# Shaping a nanobody against a chemoreceptor zinc-binding domain

The surface this nanobody covers is built from helices, with charged and polar side chains interspersed among hydrophobic ones. It belongs to a chemoreceptor zinc-binding domain-containing protein from a Paracoccaceae bacterium. Every structure and outcome here is a computed prediction, not a laboratory result.

Target sequence: MEQFDRQDLDVQIQQALGTHGALKHKLRDAVENGRLPRPAHAIATDCACKFGKWLHHLKSDQSVARSPHYRAVVNAHSGFHRAAGRVARLVEDGRPDRAAEMLNELGYRQASDVLMAEMQAWRRSI

Starting nanobody: QVQLVESGGGLVQAGGSLRLSCAASGSILSTNYVGWYRQAPGKQRELVAAISTTGITGYADSVKGRFTLSRDNAKNTVYLQMNSLKPEDTAVYYCNVGFGGEYWGQGTQVTVSS

Modelled complex:
């Protein structure tokens, strides 16, 4: 069970790296178009996405939950959704020019880069 | 109950240096993403430096190369070393846990005179 779960960990993280890239692209497109595909609060909610639900489910596995890599990814994933939600809120509020500026600010860039880096580090530790 | 306490602010001439500290009880600073924000009069609060739980740092372009963020987990303290200070760096500086959400300190004033 633990060995099967670790192989599943790697696959899920690999899929999440691709999904993270796609979400960034969709958010940039939404900012450029001035229209969101989903409400900003849904974008801000990490537990609404498949990866977020999967991370939450792993909390019950103590060997995973104690991992500093798991904790780093959970923290960074929540932070990325909060940062993305702030950008999306600006689009929803009719401020796509300010949303475009926010995509270049540290808050959004760091949240995205940290999540990517922590997911890659977690894969390497498996 | 979490309390974050910033210190180390003050008045300094342009080109000078200051070191800000953020201290907390417990392990909140060692187990969370920590950010230094600043807010100048009439402006929105902005993130200037951040450190991940595993030590990955990031800096706003306006401070990159001048500010250095570090964490001392044994002392449960995060530091912001600010060098080559400019009048534009004048602001109240805040320590934050929660990616701009949950926990904030009261702030420490930094004033850079020309």
């Amino acid at each position: 069970m633990e060995q099967f779960d670790r192989q599943d960990l790697d696959v899920q993280i690999q899929q999440a790296l691709g999904t993270h890239g796609a979400l960034k692209h969709k958010l940039r497109d939404a900012v450029e178009n001035g229209r969101l595909p989903r409400p900003a609060h849904a974008i801000a909610t990490d537990c609404a996405c498949k990866f977020g639900k999967w991370l939450h489910h792993l909390k019950s596995d103590q060997s995973v939950a104690r991992s500093p890599h798991y904790r780093a990814v959970v923290n960074a994933h929540s932070g990325f959704h909060r940062a993305a939600g702030r950008v999306a809120r600006l689009v929803e509020d009719g401020r796509p020019d300010r949303a475009a500026e926010m995509l270049n600010e540290l808050g959004y860039r760091q949240a995205s880069d940290v999540l990517m880096a922590e997911m890659q580090a977690w894969r390497r530790s498996i | 109950q979490v309390q974050l306490v910033e210190s180390g602010g003050g008045l300094v001439q342009a080109g000078g240096s200051l070191r800000l500290s953020c201290a907390a009880s417990g392990s909140i600073l060692s187990t969370n993403y920590v950010g230094w924000y600043r807010q100048a009069p009439g402006k929105q609060r902005e993130l200037v430096a951040a450190i991940s739980t595993t030590g990955i740092t990031g800096y706003a372009d306006s401070v990159k190369g001048r500010f250095t963020l570090s964490r001392d987990n044994a002392k449960n303290t995060v530091y912001l070393q600010m060098n080559s200070l400019k009048p534009e760096d004048t602001a109240v500086y805040y320590c934050n846990v929660g990616f701009g959400g949950e926990y904030w300190g009261q702030g420490t004033q930094v004033t850079v005179s020309s």

Residues are numbered sequentially along each chain, rather than by an antibody convention. At the start, all three of the binder's recognition loops (CDRs) engage the target. In CDR1, N32 and the Y33 backbone hydrogen-bond to target N75, while Y33 rests against target Q110. In CDR2, S52 and T54 hydrogen-bond to target E118. In CDR3, G98 and F99 make backbone hydrogen bonds to target R82 and R86, respectively. Framework residue L47 lies against target L106.

Each variant is compared with the parent sequence, meaning the best design so far.

## T53S+G98N

With T53S+G98N, predicted affinity for the target worsens. Serine at CDR2 position 53 gives up threonine's methyl group and a faint contact with target N75. In CDR3, N98 makes only the backbone bond to target R82 that glycine already provides. Binder Y33 gains contact with target V114, but binder F99 leaves target N75. Neither mutation can be singled out, and the parent sequence stays.

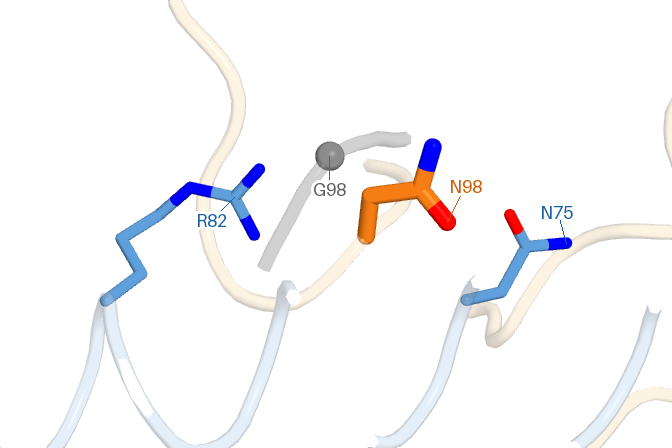
G98N beside target N75 and R82, with the old side chain in gray, the new one in orange and target residues in blue. The close-ups each come from a single predicted structure, whose polar contacts are dashed; the text counts only contacts that most of the models share.

## I56L+G98N

The takeaway for I56L+G98N is that modelled binding deteriorates. N98 now hydrogen-bonds to target N75, while L56 in CDR2 only grazes target Q110. Binder S52 and T54 lose their hydrogen bonds to target E118, although binder T53 gains one. This disturbance in CDR2 may outweigh the new contacts. Neither mutation is kept.

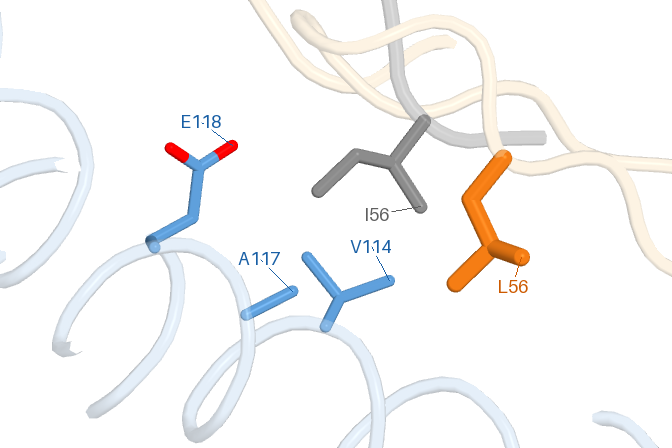
I56L with target V114, A117 and E118.

## S52V+T54N+I56S

The S52V+T54N+I56S variant is predicted to bind far less tightly than the parent sequence. These CDR2 mutations remove the hydroxyl groups at positions 52 and 54, both suited to the carboxylate of target E118, and make position 56 small and polar. No reliable bound arrangement emerges, so the cause remains uncertain. The variant is dropped.

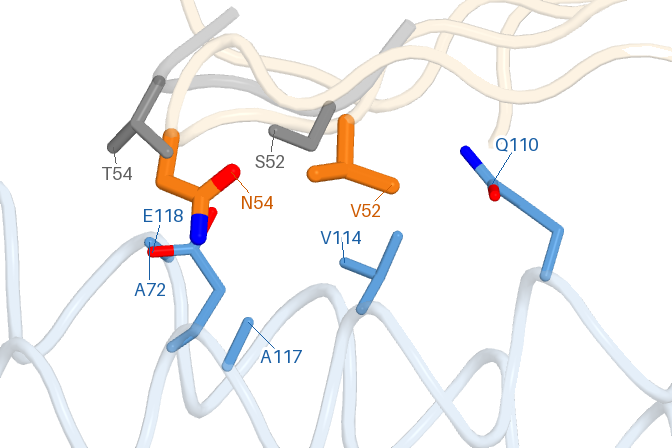
S52V+T54N laid onto the parent's pose, with target A72, Q110, V114, A117 and E118.

## L29F+T31D+Y33A

In the L29F+T31D+Y33A variant, predicted recognition of the target improves. All three positions lie in CDR1. Where T31 has no steady contact, D31 forms a salt bridge with target R71 and a backbone hydrogen bond to target N75. A33 gives up tyrosine's contacts with target N75 and Q110 and meets target V114. Position 29 has no lasting contact before or after.

Binder N32 also settles against target N75, and binder T53 takes over from S52 and T54 in bonding to target E118. Removing the bulky ring may let the loops reseat, but the individual contributions are unresolved. This variant becomes the parent sequence.

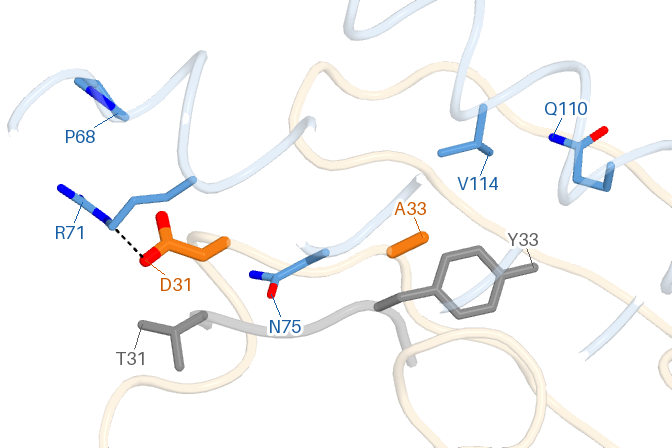
T31D+Y33A with target P68, R71, N75, Q110 and V114.

## F99W+G101Y

With F99W+G101Y, computed affinity falls sharply. In the parent's CDR3, F99 fits against target Q110, A111 and V114, and G101 just brushes target R82. Both replacements add bulk, so crowding is plausible, but there is no dependable model of the complex to confirm it. Both are discarded.

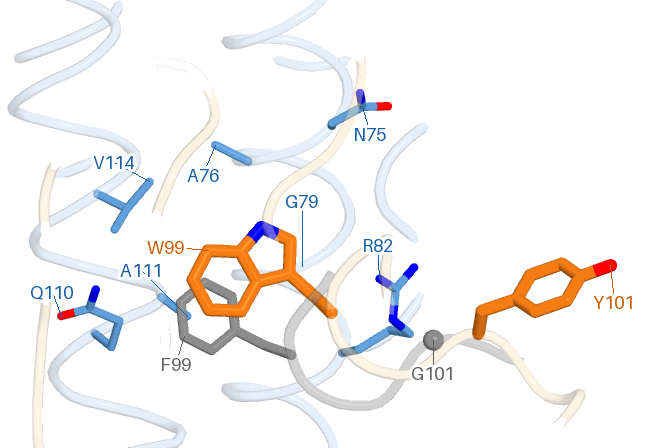
F99W+G101Y with target G79, R82, Q110, A111 and V114.

## D31G+Y59L

For D31G+Y59L, predicted binding holds about steady. G31 loses the salt bridge and packing with target R71 but keeps the backbone bond to target N75. Position 59 in CDR2 only skims target L106 as either tyrosine or leucine. Unless the mutations offset each other, the salt bridge seems to add little, as is common for charge pairs exposed to water. The parent sequence is unchanged.

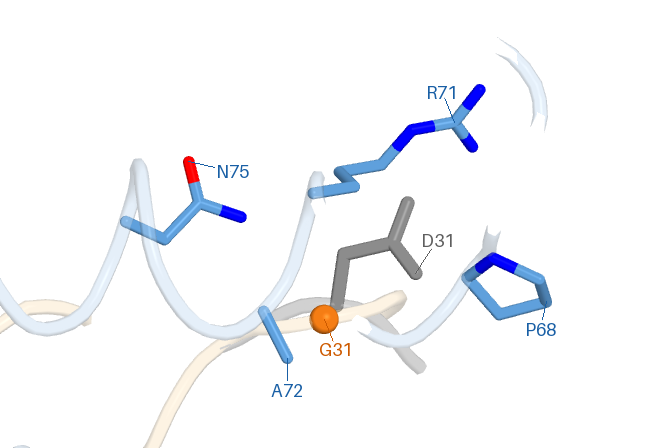
D31G with target P68, R71, A72 and N75.

## G58Q

The G58Q variant is expected to bind much less tightly than the parent sequence. G58, in CDR2, makes only slight contact with target L106 and Q110, and the variant cannot be placed reliably on the target. Glutamine may need room that is unavailable, or the loop may need glycine's backbone freedom. A residue with little contact can still be hard to replace, and G58 stays.

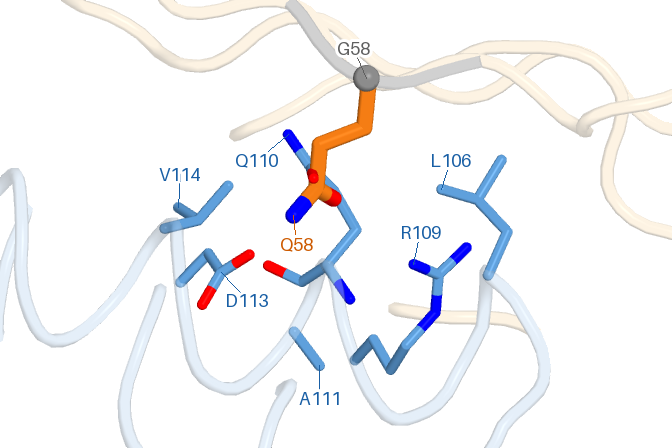
G58Q laid onto the parent's pose, with target L106, R109, Q110, A111, D113 and V114.

## G98N

In the G98N variant, modelled recognition is about equal to that of the parent sequence. Asparagine preserves the backbone bond to target R82 and adds a hydrogen bond to the backbone of target N75. Meanwhile, binder T53 loses its backbone bond to target E118. Gain and loss may cancel, and the mutation is not carried forward here.

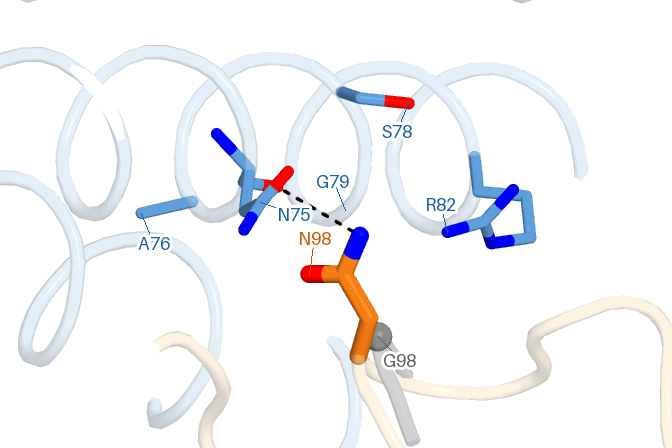
G98N with target N75, A76, S78, G79 and R82.

## I56L+G98N with the altered CDR1

With I56L+G98N, predicted affinity improves. Whereas I56 only grazes target Q110 and A117, L56 lies against target D113 and V114. Leucine branches farther from the backbone, which may help it reach this helix. N98 sits against target N75 and bonds to its backbone. Binder framework residue K64 also approaches target R109, a potentially repulsive pairing.

Since G98N alone changes little, the gain appears to need L56, alone or together with N98. The same pair is unfavorable in the starting design, so its effect depends on the CDR1 background. This variant becomes the parent sequence.

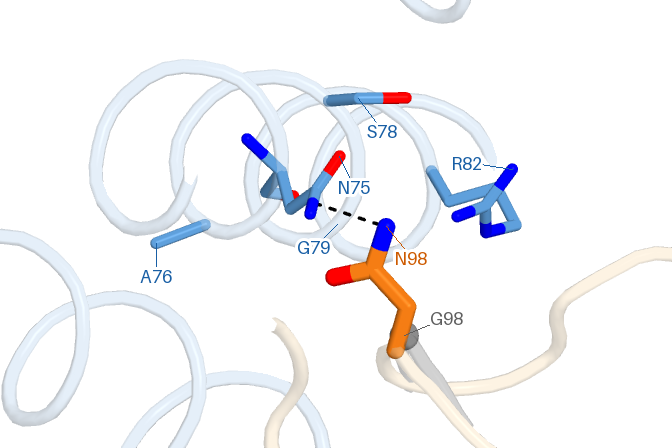
G98N beside target N75, A76, S78, G79 and R82.

## A33Y+L56I+N98G

The takeaway for A33Y+L56I+N98G is that computed binding deteriorates greatly. These reversions remove the packing of position 56 against target D113 and V114 and the bond from position 98 to target N75. Y33 contacts target Q110 and V114, while binder F99 loses its hold on target Q110 and R86. The two rings may compete for neighboring space, although the tyrosine's effect is not isolated. The parent sequence stands.

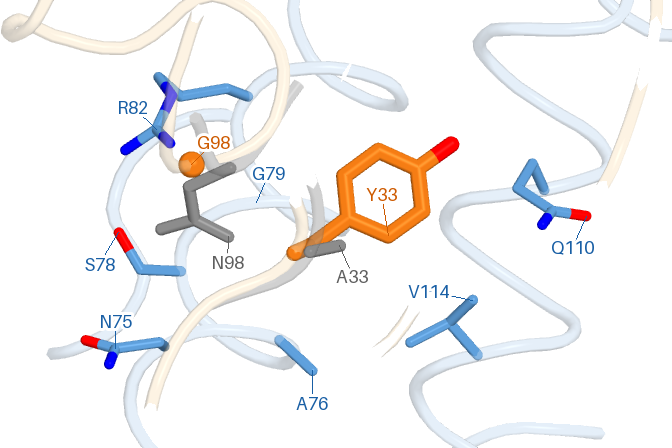
A33Y+N98G with target N75, G79, R82, Q110 and V114.

## D31N+S52A+F99M

The D31N+S52A+F99M variant is predicted to bind less tightly than the parent sequence. Neutral N31 still touches target R71 but forms no salt bridge, and A52 meets target V114 as serine does. M99 keeps target Q110 and A111 but loses G79, V114 and the backbone bond to R86.

Contacts gained by binder A33, A50 and T54 apparently do not compensate. Losing the aromatic ring is a plausible cause, though the other mutations may contribute. None is kept.

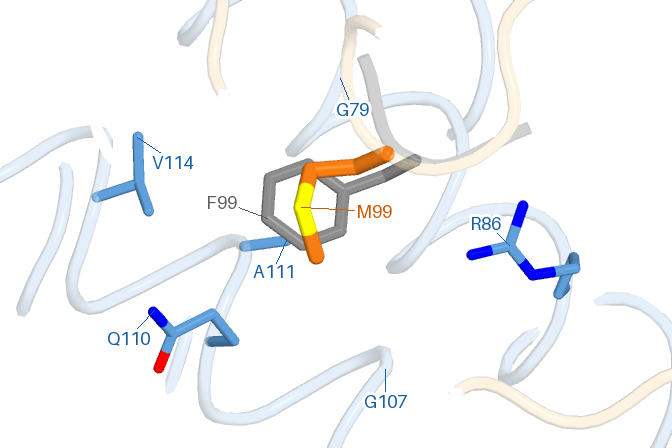
F99M with target G79, R86, G107, Q110, A111 and V114.

## N98A

In the N98A variant, predicted recognition is poorer. Alanine keeps neither the bond to target N75 nor the backbone bond to target R82, and neighboring binder F99 loses its bond to target R86. Glycine can hold the R82 bond without any side chain, so alanine probably alters how the loop sits as well as removing a polar group. N98 remains.

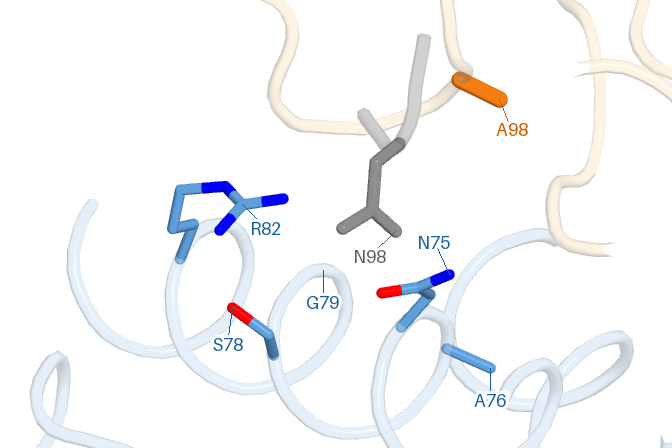
N98A with target N75, A76, S78, G79 and R82.

## F99I

With F99I, expected affinity drops steeply. Phenylalanine spans target G79, Q110, A111 and V114 and makes a backbone bond to target R86. Isoleucine retains only the A111 contact, and new packing by binder A33 and A50 does not make up the difference. Together with the methionine variant, this suggests that the site needs the shape of a flat ring as well as hydrophobicity. F99 is retained.

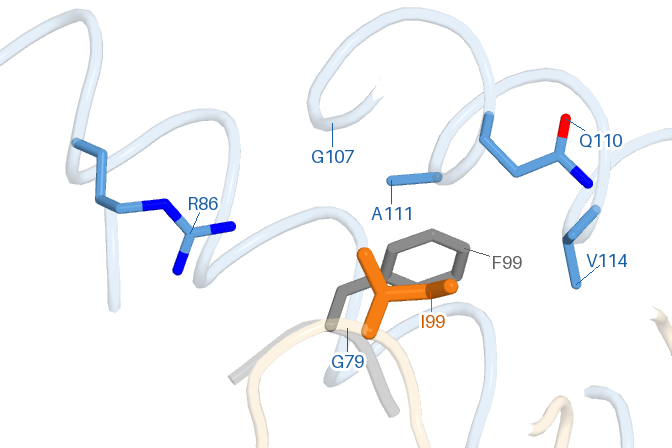
F99I with target G79, R86, G107, Q110, A111 and V114.

## N98S

For N98S, modelled binding holds roughly steady. Serine loses asparagine's packing against target N75 but still bonds to its backbone. It also keeps the backbone bond to target R82 and adds a further hydrogen bond there. A small hydroxyl thus seems able to stand in for the amide. The parent sequence keeps N98.

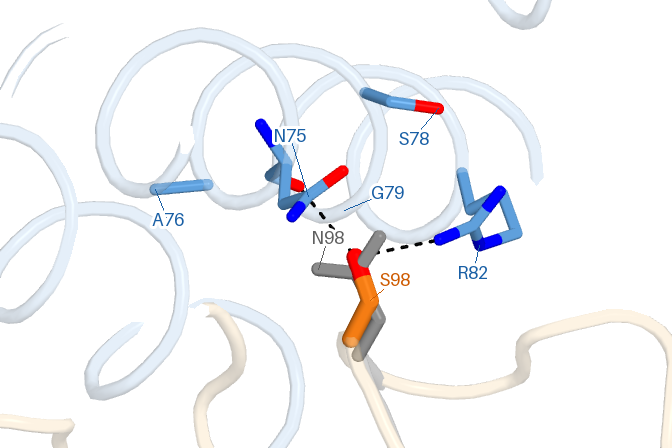
N98S with target N75, A76, S78, G79 and R82.

## N98M

The N98M variant is computed to bind less tightly than the parent sequence. Methionine leaves target N75 and R82 for Q110, while binder F99 loses its contacts with target Q110 and R86. Binder A33, A50 and Y59 gain contacts, but as with alanine, a nonpolar side chain here appears to unseat the CDR3 backbone. The mutation is dropped.

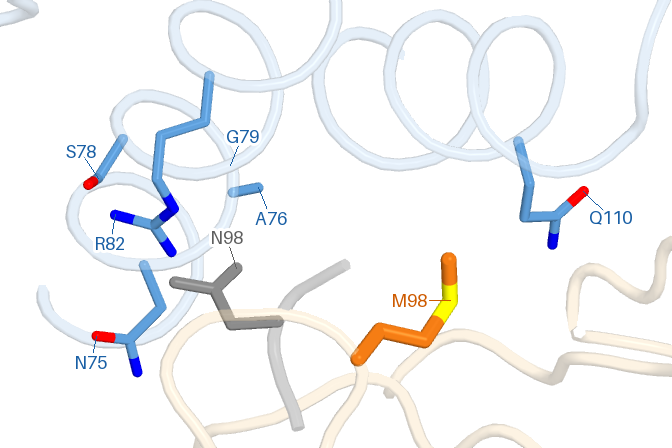
N98M with target N75, A76, S78, G79, R82 and Q110.

## D31T

In the D31T variant, predicted recognition about matches that of the parent sequence. Threonine gives up the salt bridge but rests against target P68 and R71, and it adds a hydrogen bond to target N75 alongside the backbone one. As the glycine variant also suggests, a negative charge seems optional here. D31 stays.

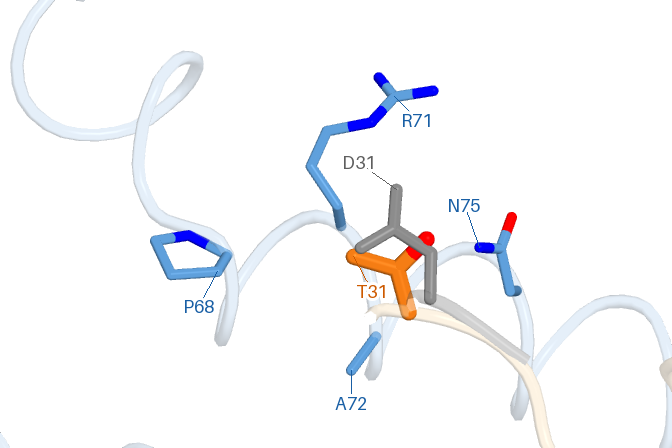
D31T with target P68, R71, A72 and N75.

## S52G

With S52G, predicted affinity improves. Serine lies against target V114, whereas glycine only brushes target V114 and E118. Binder T54 now settles against target E118, and binder F99 loses contact with target G79. The contacts alone do not explain the gain, though glycine's flexibility may let CDR2 sit more comfortably. The mutation is carried forward.

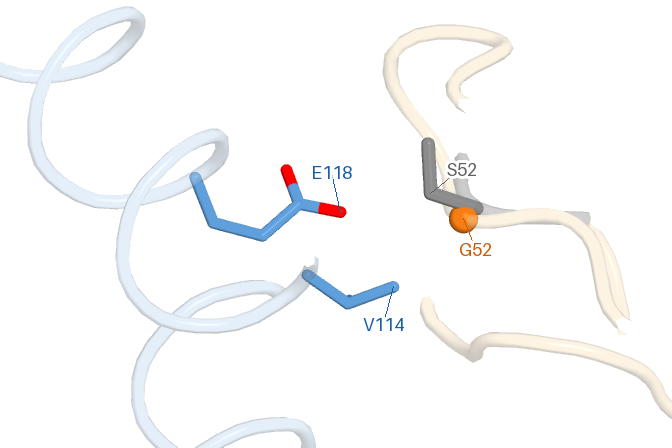
S52G with target V114 and E118.

## L29F+T31D+Y33A+S52G+I56L+G98N

The best design overall combines these six mutations. Its interface is modelled with confidence, and it is predicted to bind far better than the starting nanobody.

Final sequence: QVQLVESGGGLVQAGGSLRLSCAASGSIFSDNAVGWYRQAPGKQRELVAAIGTTGLTGYADSVKGRFTLSRDNAKNTVYLQMNSLKPEDTAVYYCNVNFGGEYWGQGTQVTVSS

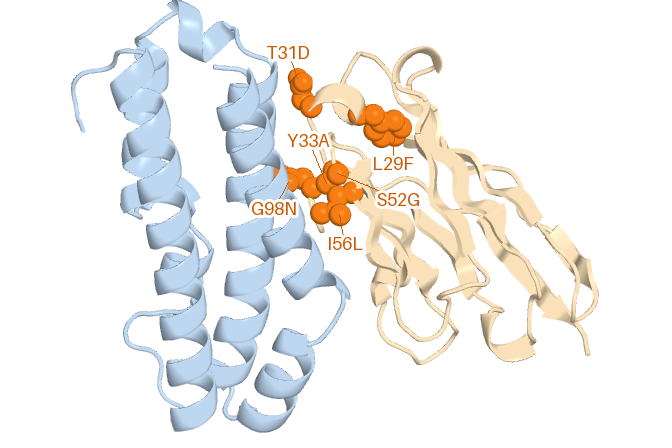
The whole final complex, with the target in pale blue, the binder in pale orange and side chains that differ from the start as orange spheres.

In CDR3, the predictions favor phenylalanine at position 99, set against target Q110, A111 and V114. Beside it they favor a small polar residue at 98, asparagine or serine, which bonds to target N75 while the loop's backbone holds target R82 and R86.

In CDR2, they favor glycine at 52 and 58, and leucine at 56 against target D113, provided CDR1 carries its mutations. Binder T53 and T54 engage target E118, and framework L47 covers target L106. In CDR1, N32 and the backbone at position 31 hold target N75, with aspartate or threonine serving about equally at 31. Alanine at 33 accompanies the better designs, although neither it nor F29 is tested alone.

The predictions argue against isoleucine at binder position 99, alanine or methionine at 98, and glutamine at 58. Less certainly, because the mutations come in groups, they also disfavor methionine at 99, added bulk at 99 and 101, and a return to tyrosine at 33. Overall, this surface appears to reward side chains that let the loops lie close and keep their backbone hydrogen bonds.